Q: Which surface of the target, a PX domain-containing protein from Chordata, does this antibody Fv cover?

Target: MLSHSVLDANVVDVEKRRNPSKHYVYIIKVTWSDSTCQTIYRRYSKFFDLQMQLLDKFPIEGGQKDPKQRIIPFLPGKILFRRSHIRDVAVKRLRPIDDYCRALVKLPPHISQCDEVFQFFEARPEDLNPPKE

Starting Fv: VH: QVQLVQSGAEVKKPGASVKVSCKGSGYYFSNRDMHWVRQAPGQRLEWIGEISPKSGKTKYNQKFKGRVTLTVDISASTAYMELSSLRSEDTAVYYCARDLFGGGSFTIIGIWGQGTLVTVSS VL: DVVMTQSPLSLPVTPGEPASISCRSSQSVMDFDDINYLNWYLQKPGQSPQLLIYGASKRVSGVPDRFSGSGSGTDFTLKISRVEAEDVGVYYCMQTLEIPYTFGQGTKVEIK

Predicted structure:
């Protein structure tokens, strides 16, 4: 996938991974502007990195000067439970992360088609050959 | 342009109090937590506490327990740090500093005021 | 309190050469989502600290790409690939996972 834009992105499920340690990834169905579809896998920390990059790059659209000008969607927050089950947290985030992805790809092109968004949704080798466990 | 402008240097005697102000401009003041950090001569930076302007909620470094009070005046876009029962060890440059991004559970102190020298001497 | 330990504490460098600063925490500053609550600051002579890196490795907009951060958990590194004269000052790491937030001792970078 080269130079095309993300048309749609839906988070359909969450899946356990073990490498390098136990964590969860969100299963994202990405539809590109050329009608190709790909499945990618992203953990919450990658969504967090993307959000921080966008807020840094687009301070006005992030609501820095005026909250009424914010159009960048809110990423579901960090859950700071000392005794939380990681699986329960991952499941509770499923719908809000799906909402985030759908809202993000519908933003004006200068945001939705920026390099950071493109790179986040672009399939990586591990997405094409996901680990078996 | 985001700026934090602090009040001027202060000279105080032991046992007195000092109140340092920090005026924010270039952003919506209540959307970002404000932090206070000090640096004594030749020493590392030391976090004093934070205040969330919208709620008024504070968190303090326990080292300063009972001696520090953080407040805000939202209408003036100004944060205040008051430190009481001053000692010579409190001689330091005091900084206000704002979270870089708002609305999150992740603290990144990114924007700093120019510093206010507070000198405590008998 | 989480103790942050930097090394070296003094780092004389020749312009154009690389520099590397280590920061070690007394306990992990990584949360269960593997996010590292570790920031790097530069305090130039006579100035306020300025943020360079957040989240261990993310460069703030406008910070030159010769600055890079790496590491995870308890061990972190700031690298300057080619030191310039404007890079002199004291570098601090800071953790923001646990209150009180704490800084390292600082690493003074000087041109030799």
């Amino acid at each position: 996938m080269l130079s095309h834009s993300v048309l749609d992105a839906n988070v359909v499920d969450v899946e356990k991974r073990r490498n390098p340690s136990k964590h969860y990834v969100y299963i994202i169905k990405v539809t590109w502007s050329d009608s190709t579809c790909q499945t990618i896998y992203r953990r919450y920390s990658k969504f967090f990195d993307l959000q921080m990059q966008l807020l840094d790059k687009f301070p006005i659209e992030g609501g820095q000067k005026d909250p009424k000008q914010r159009i960048i969607p809110f990423l579901p927050g960090k859950i700071l439970f000392r005794r939380s089950h990681i699986r329960d947290v991952a499941v509770k985030r499923l719908r809000p992360i799906d909402d985030y992805c759908r809202a993000l790809v519908k933003l004006p092109p200068h945001i939705s088609q920026c390099d950071e968004v493109f790179q986040f949704f672009e399939a990586r080798p591990e997405d094409l050959n996901p680990p078996k466990e | 342009q985001v700026q934090l402008v602090q009040s001027g240097a202060e000279v105080k005697k032991p046992g007195a109090s000092v109140k340092v102000s920090c005026k924010g401009s270039g952003y919506y003041f209540s959307n970002r937590d404000m932090h206070w950090v000090r640096q004594a001569p030749g020493q590392r930076l030391e976090w004093i506490g934070e205040i969330s302007p919208k709620s008024g909620k504070t968190k303090y470094n326990q080292k300063f327990k009972g001696r520090v009070t953080l407040t805000v005046d939202i209408s003036a876009s100004t944060a205040y740090m008051e430190l009481s029962s001053l000692r010579s060890e409190d001689t330091a440059v005091y900084y206000c500093a704002r979270d870089l991004f708002g609305g999150g559970s992740f603290t990144i102190i990114g924007i700093w005021g120019q510093g206010t020298l507070v000198t405590v001497s008998s | 309190d989480v103790v942050m330990t930097q090394s070296p504490l003094s780092l004389p460098v020749t312009p154009g050469e690389p520099a590397s600063i280590s920061c070690r925490s007394s306990q992990s500053v990584m949360d269960f989502d593997d996010i590292n609550y570790l920031n790097w600051y530069l305090q130039k002579p006579g100035q306020s600290p300025q943020l360079l890196i957040y989240g261990a490795s993310k460069r703030v907009s406008g910070v030159p790409d010769r600055f890079s951060g790496s590491g995870s958990g308890t061990d972190f590194t700031l690298k300057i690939s080619r030191v310039e004269a404007e890079d002199v000052g004291v570098y601090y790491c800071m953790q923001t996972l646990e209150i009180p937030y704490t800084f390292g001792q600082g690493t003074k970078v000087e041109i030799k």

A: It covers a largely helical patch, including Tyr44, Phe48, Met52 and Leu55, and loops bearing Gln64 and Lys78. All structures and binding effects here are computed estimates, not measurements. Binder residues are marked VH or VL; unmarked ones are the target's. Numbering is sequential along each chain.

Q: What does VL p.Ile35Glu do in CDR-L1?

A: Predicted binding is greatly reduced. The isoleucine rests against Tyr44, Ser45 and Phe48, whereas glutamate leaves the complex without a reliable model. This aromatic patch probably resists burying a charge.

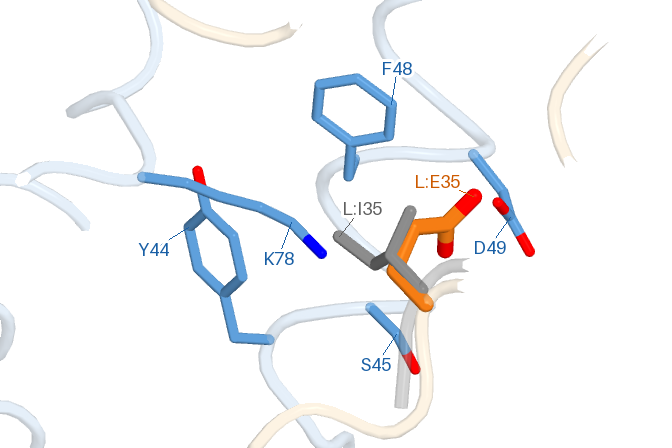
VL p.Ile35Glu near Tyr44, Ser45 and Phe48, with the old side chain gray, the new one orange and target residues blue. In every panel, a dashed line is a polar contact in that particular model; the discussion ignores those that don't recur across predictions.

Q: And VH p.Tyr28Gln, in CDR-H1, with VL p.Asp33Tyr?

A: Predicted affinity falls sharply, and the Fv's placement becomes uncertain. Originally, VH Tyr28 touches Pro67 and shares a backbone hydrogen bond with Gln64, while VL Asp33 meets Tyr44 and forms salt bridges with Lys78 and Arg93. Either mutation could be responsible.

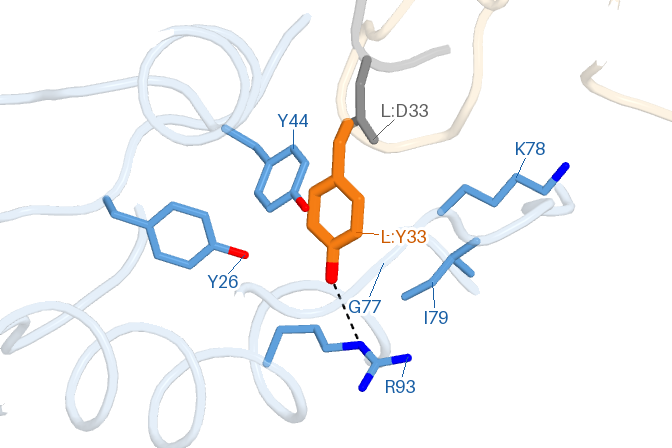
VL p.Asp33Tyr near Tyr44, Lys78 and Arg93.

Q: How does VH p.Phe101Tyr fare in CDR-H3?

A: Predicted binding is essentially unchanged, so the parent sequence stays. The ring keeps Met52 and Leu55 but loses Asp56, while contacts with Lys65 and Gly77 appear elsewhere. The hydroxyl seems tolerated.

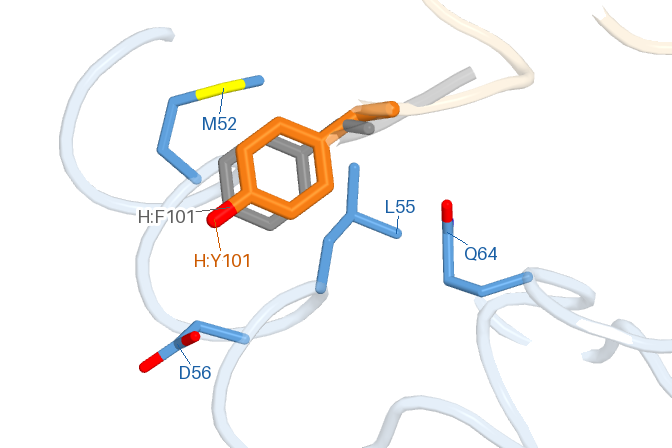
VH p.Phe101Tyr beside Met52, Leu55 and Asp56.

Q: What about VH p.Tyr28Asn with VL p.Asp31Gly?

A: The pair is predicted to be strongly deleterious, leaving no trustworthy arrangement. It removes both the ring against Pro67 and the carboxylate paired with Lys78, and their costs cannot be separated.

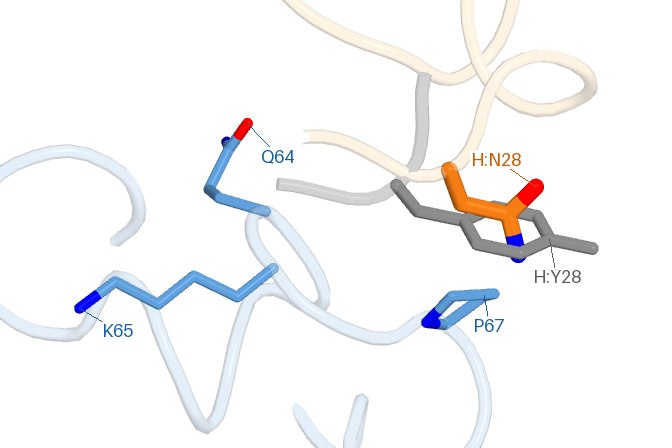
VH p.Tyr28Asn near Gln64, Lys65 and Pro67.

Q: What follows from VH p.Arg32Phe in CDR-H1?

A: Predicted affinity is much higher, and this becomes the parent sequence. Both side chains lie against Gln64, so the contacts do not explain the gain. Possibly a neutral ring suits this lysine-bearing target loop better than a positive charge.

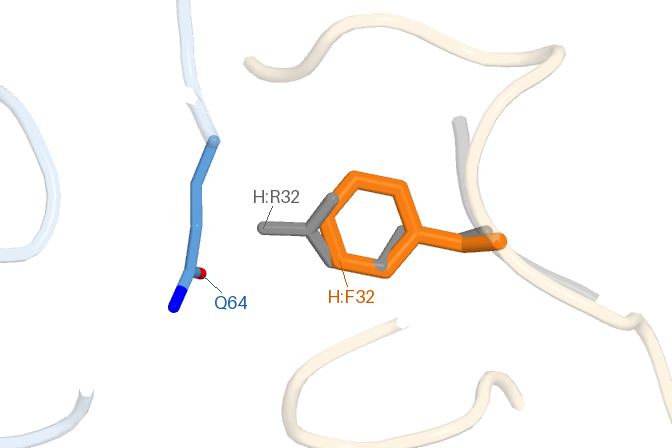
VH p.Arg32Phe beside Gln64.

Q: And VH p.Ser105Glu, in CDR-H3, with VL p.Asp34Gly?

A: Predicted binding is improved, and both enter the parent sequence. The serine only grazes Gly77 and Lys78; glutamate forms a salt bridge with Arg70, touches Phe74, and hydrogen-bonds to Gln51 and the Leu75 backbone. The glycine gives up a salt bridge with Arg43.

The Fv also shifts: VH Asn31 reaches Gly63 and Pro67, and VH Gly102 bonds to Gln64, while backbone bonds from VH Tyr28 to Gln64 and VL Ser61 to Asp56 disappear. The new polar network may outweigh these losses, but neither mutation is tested alone.

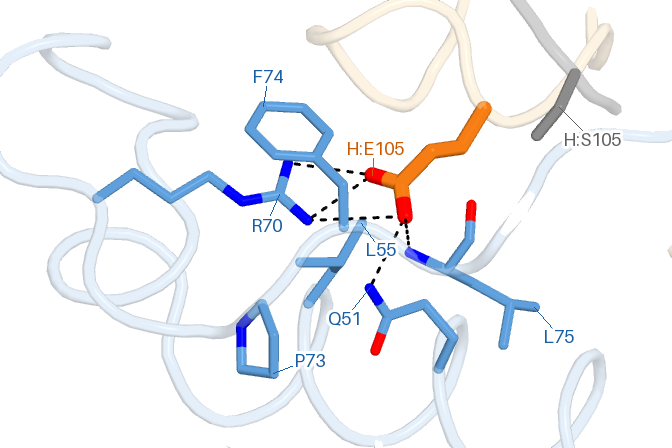
VH p.Ser105Glu near Gln51, Arg70 and Leu75, with the old binder laid onto the new pose.

Q: What does VH p.Tyr28Ser do by itself?

A: Predicted affinity is lower. Tyrosine now spans Lys65, Asp66 and Pro67, but serine reaches only Pro67, suggesting that this loop favors a broad side chain.

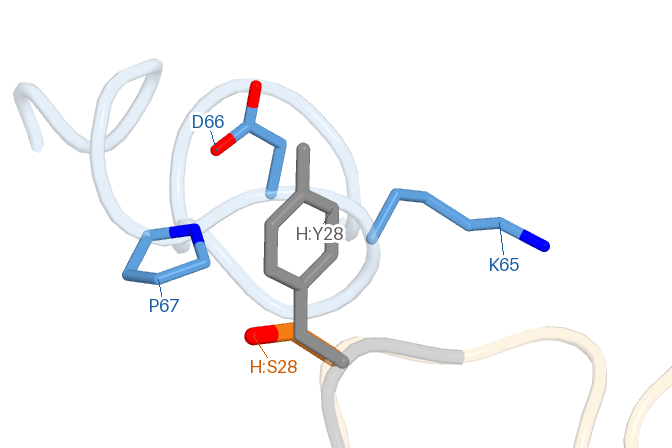
VH p.Tyr28Ser beside Lys65, Asp66 and Pro67.

Q: And VH p.Phe32Val?

A: It is predicted to destabilize the complex. Valine, presumably too short, loses Gln64, and VH Asn31 loses its bond to Gly63, although VL Leu97 gains contact with Arg82.

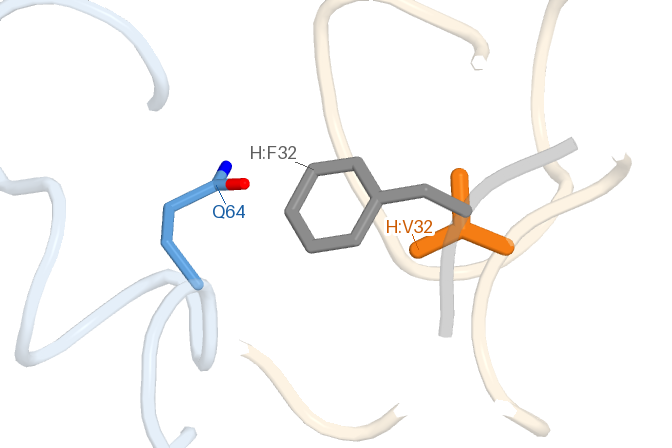
VH p.Phe32Val near Gln64.

Q: What happens with VH p.Phe101Ser?

A: Predicted affinity falls steeply, and no dependable binding geometry emerges. The ring covers Met52, Leu55 and Asp56; a small polar side chain probably cannot replace that largely hydrophobic contact.

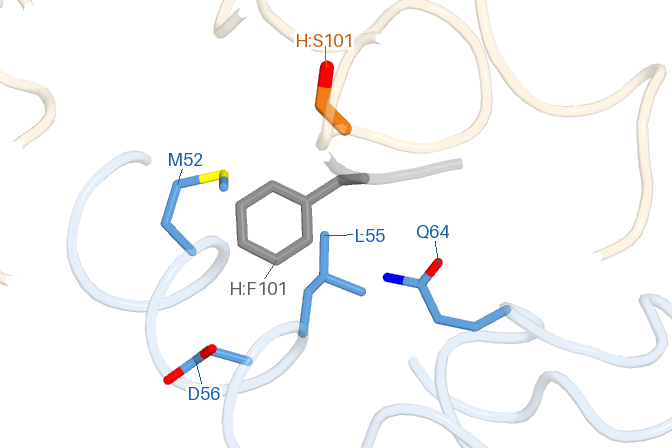
VH p.Phe101Ser near Met52, Leu55 and Asp56.

Q: Suppose VH p.Tyr28Ser comes with VL p.Asp31Asn?

A: Predicted binding is reduced. Serine merely brushes Lys65 and Pro67, asparagine loses the aspartate's faint contact with Lys78, and VH Phe101 leaves Asp56. Since the serine is unfavorable alone, the asparagine's share is unclear.

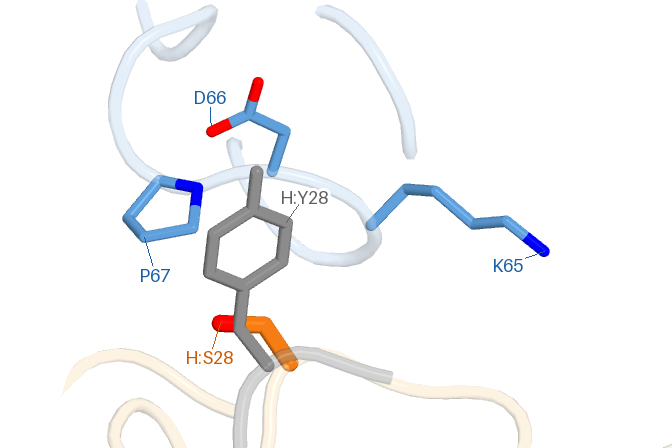
VH p.Tyr28Ser near Lys65, Asp66 and Pro67.

Q: How about VH p.Phe101Trp with VH p.Glu105Tyr?

A: Together they are predicted to be deleterious. Tryptophan keeps the phenylalanine's partners and adds Gln64. Tyrosine keeps the Leu75 backbone bond and touches Gly77, but drops Gln51, Phe74 and the Arg70 salt bridge. The contacts exchanged elsewhere during the earlier shift also revert. Added bulk apparently fails to repay the polar losses.

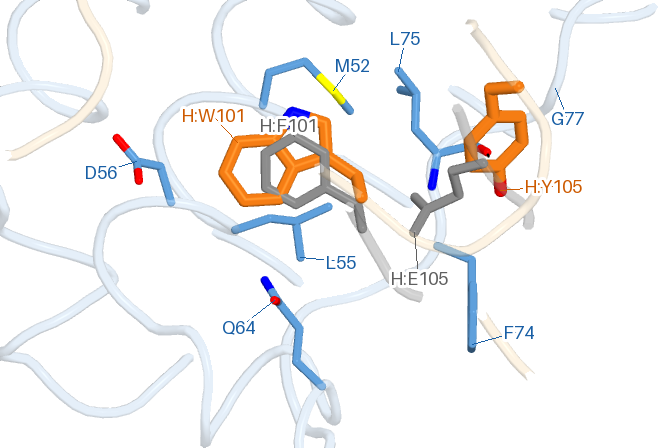
VH p.Phe101Trp and VH p.Glu105Tyr among Met52, Leu55, Gln64 and Leu75.

Q: And VH p.Gly103Ser with VH p.Ile108Phe, both in CDR-H3?

A: Predicted affinity is far lower. Serine loses the glycine's light touch on Phe74, and phenylalanine meets Phe48 where isoleucine skims Met52. The Fv moves, bringing VH Phe106 against Tyr44 but breaking contacts with Gly63, Gln64 and Pro67. Either larger residue might distort the loop.

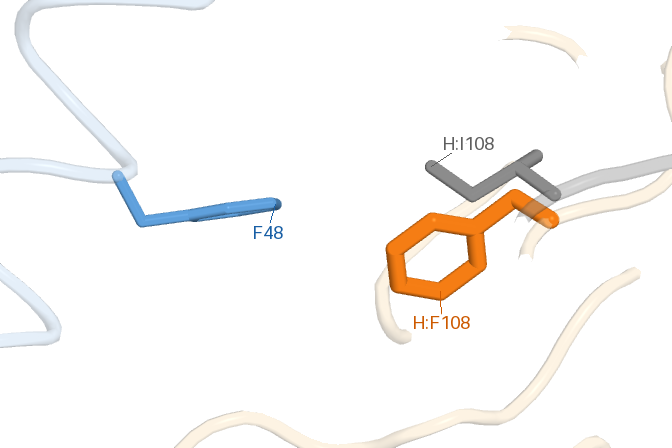
VH p.Ile108Phe beside Phe48, with the old binder laid onto the new pose.

Q: What does VL p.Asp33Gln change?

A: Predicted binding is reduced. Glutamine retains contacts with Arg43, Tyr44 and Ser45, but the Arg93 salt bridge becomes a hydrogen bond, and VL Phe32 loses its backbone bond to Arg43. The negative charge probably matters here.

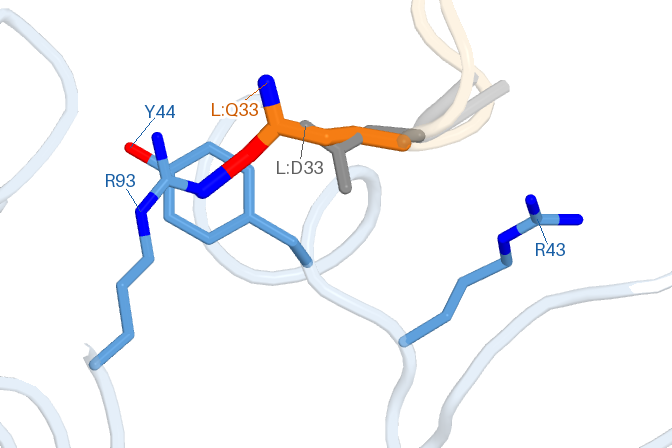
VL p.Asp33Gln near Arg43, Tyr44 and Arg93.

Q: What about the trial pairing VH p.Asp99Pro with VH p.Gly104Thr?

A: Predicted affinity rises, and both join the parent sequence. Neither original residue holds a lasting target contact, nor does proline, and threonine only grazes Met52. VH Glu105 trades Gln51 for Gly77 and the Lys78 backbone, and VH Phe106 gains Tyr44, while VH Asn31 loses Gly63 and VH Phe32 loses Gln64. Direct contacts explain little; the pair may restrict CDR-H3 to a suitable shape.

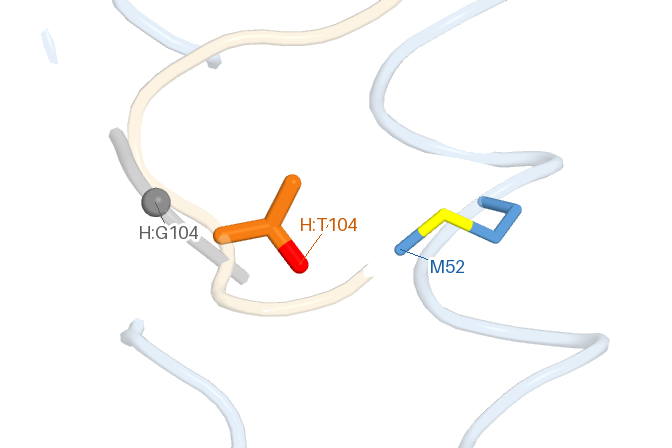
VH p.Gly104Thr near Met52.

Q: And VL p.Tyr54Thr, in the framework, with VL p.Ser61Gln, in CDR-L2?

A: They are predicted to destabilize the complex. Threonine still touches Met52, but glutamine lacks the serine's hydrogen bonds to Asp56, a plausible cost. VH Glu105 also returns from Gly77 and Lys78 to Gln51, Arg70 and Leu75, and VH Phe106 leaves Tyr44.

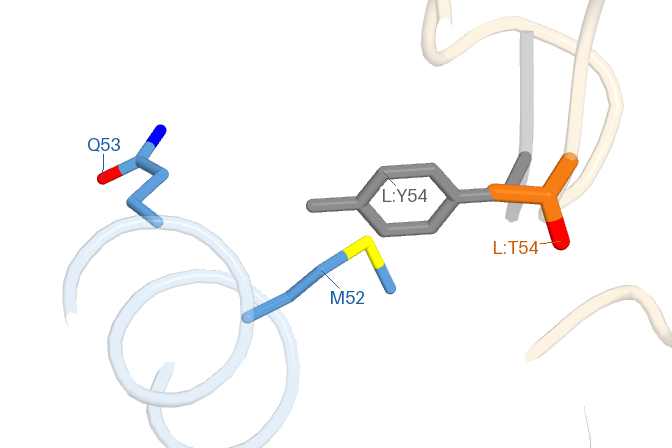
VL p.Tyr54Thr beside Met52 and Gln53.

Q: How does VH p.Glu105Pro with VL p.Val60Ala fare?

A: Predicted affinity falls. Proline only skims Gly77 and Lys78, and its side chain cannot hydrogen-bond to the Lys78 backbone as glutamate does. Alanine loses a marginal contact with Asp56. Hydrogen bonds from VL Asp33 to Ser45 and from the VL Ser61 side chain to Asp56 also go. Either mutation may contribute.

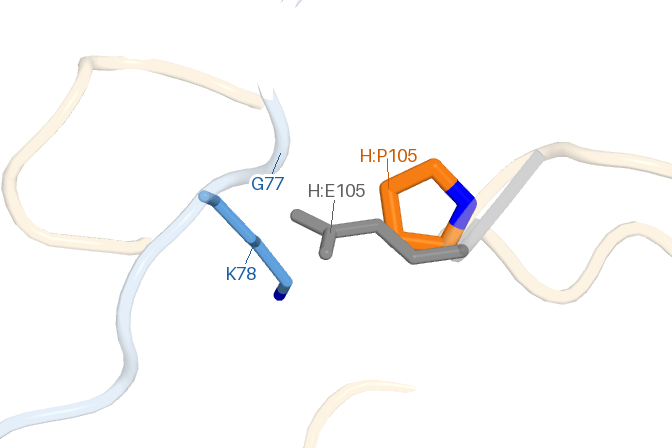
VH p.Glu105Pro near Gly77 and Lys78.

Q: Which design ranks highest overall?

A: The one carrying VH p.Arg32Phe, p.Asp99Pro, p.Gly104Thr and p.Ser105Glu, plus VL p.Asp34Gly. Its predicted binding is greatly improved over the start, and its interface is modelled with confidence.

Its sequence: VH: QVQLVQSGAEVKKPGASVKVSCKGSGYYFSNFDMHWVRQAPGQRLEWIGEISPKSGKTKYNQKFKGRVTLTVDISASTAYMELSSLRSEDTAVYYCARPLFGGTEFTIIGIWGQGTLVTVSS VL: DVVMTQSPLSLPVTPGEPASISCRSSQSVMDFDGINYLNWYLQKPGQSPQLLIYGASKRVSGVPDRFSGSGSGTDFTLKISRVEAEDVGVYYCMQTLEIPYTFGQGTKVEIK

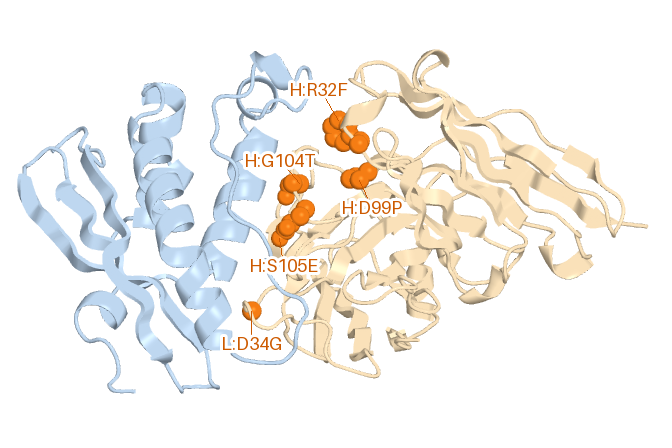
The whole final complex, target pale blue and binder pale orange, with side chains that differ from the start as orange spheres.

Q: What does this target want from a binder?

A: The predictions favor hydrophobic cover on the helical patch: phenylalanine or tyrosine at VH 101 over Met52 and Leu55, with VL Ile35 and VH Phe106 against Tyr44 and Phe48. Around it, they favor polar partners: VL Asp33 for Arg93, VL Ser61 for Asp56, and VH Glu105 for the Lys78 backbone. The final model also pairs VL Asp31 with Lys78 and VL Lys58 with Asp49.

In CDR-H1 they prefer aromatics at VH 28 and VH 32, although the latter's Gln64 contact does not persist. VH Pro99 and VH Thr104 are supported only as a pair, as is VL Gly34 with VH Glu105. The predictions argue against a negative charge at VL 35, neutralizing VL 33, small side chains at VH 28, 32 or 101, and enlarging VH 103 and 108 together.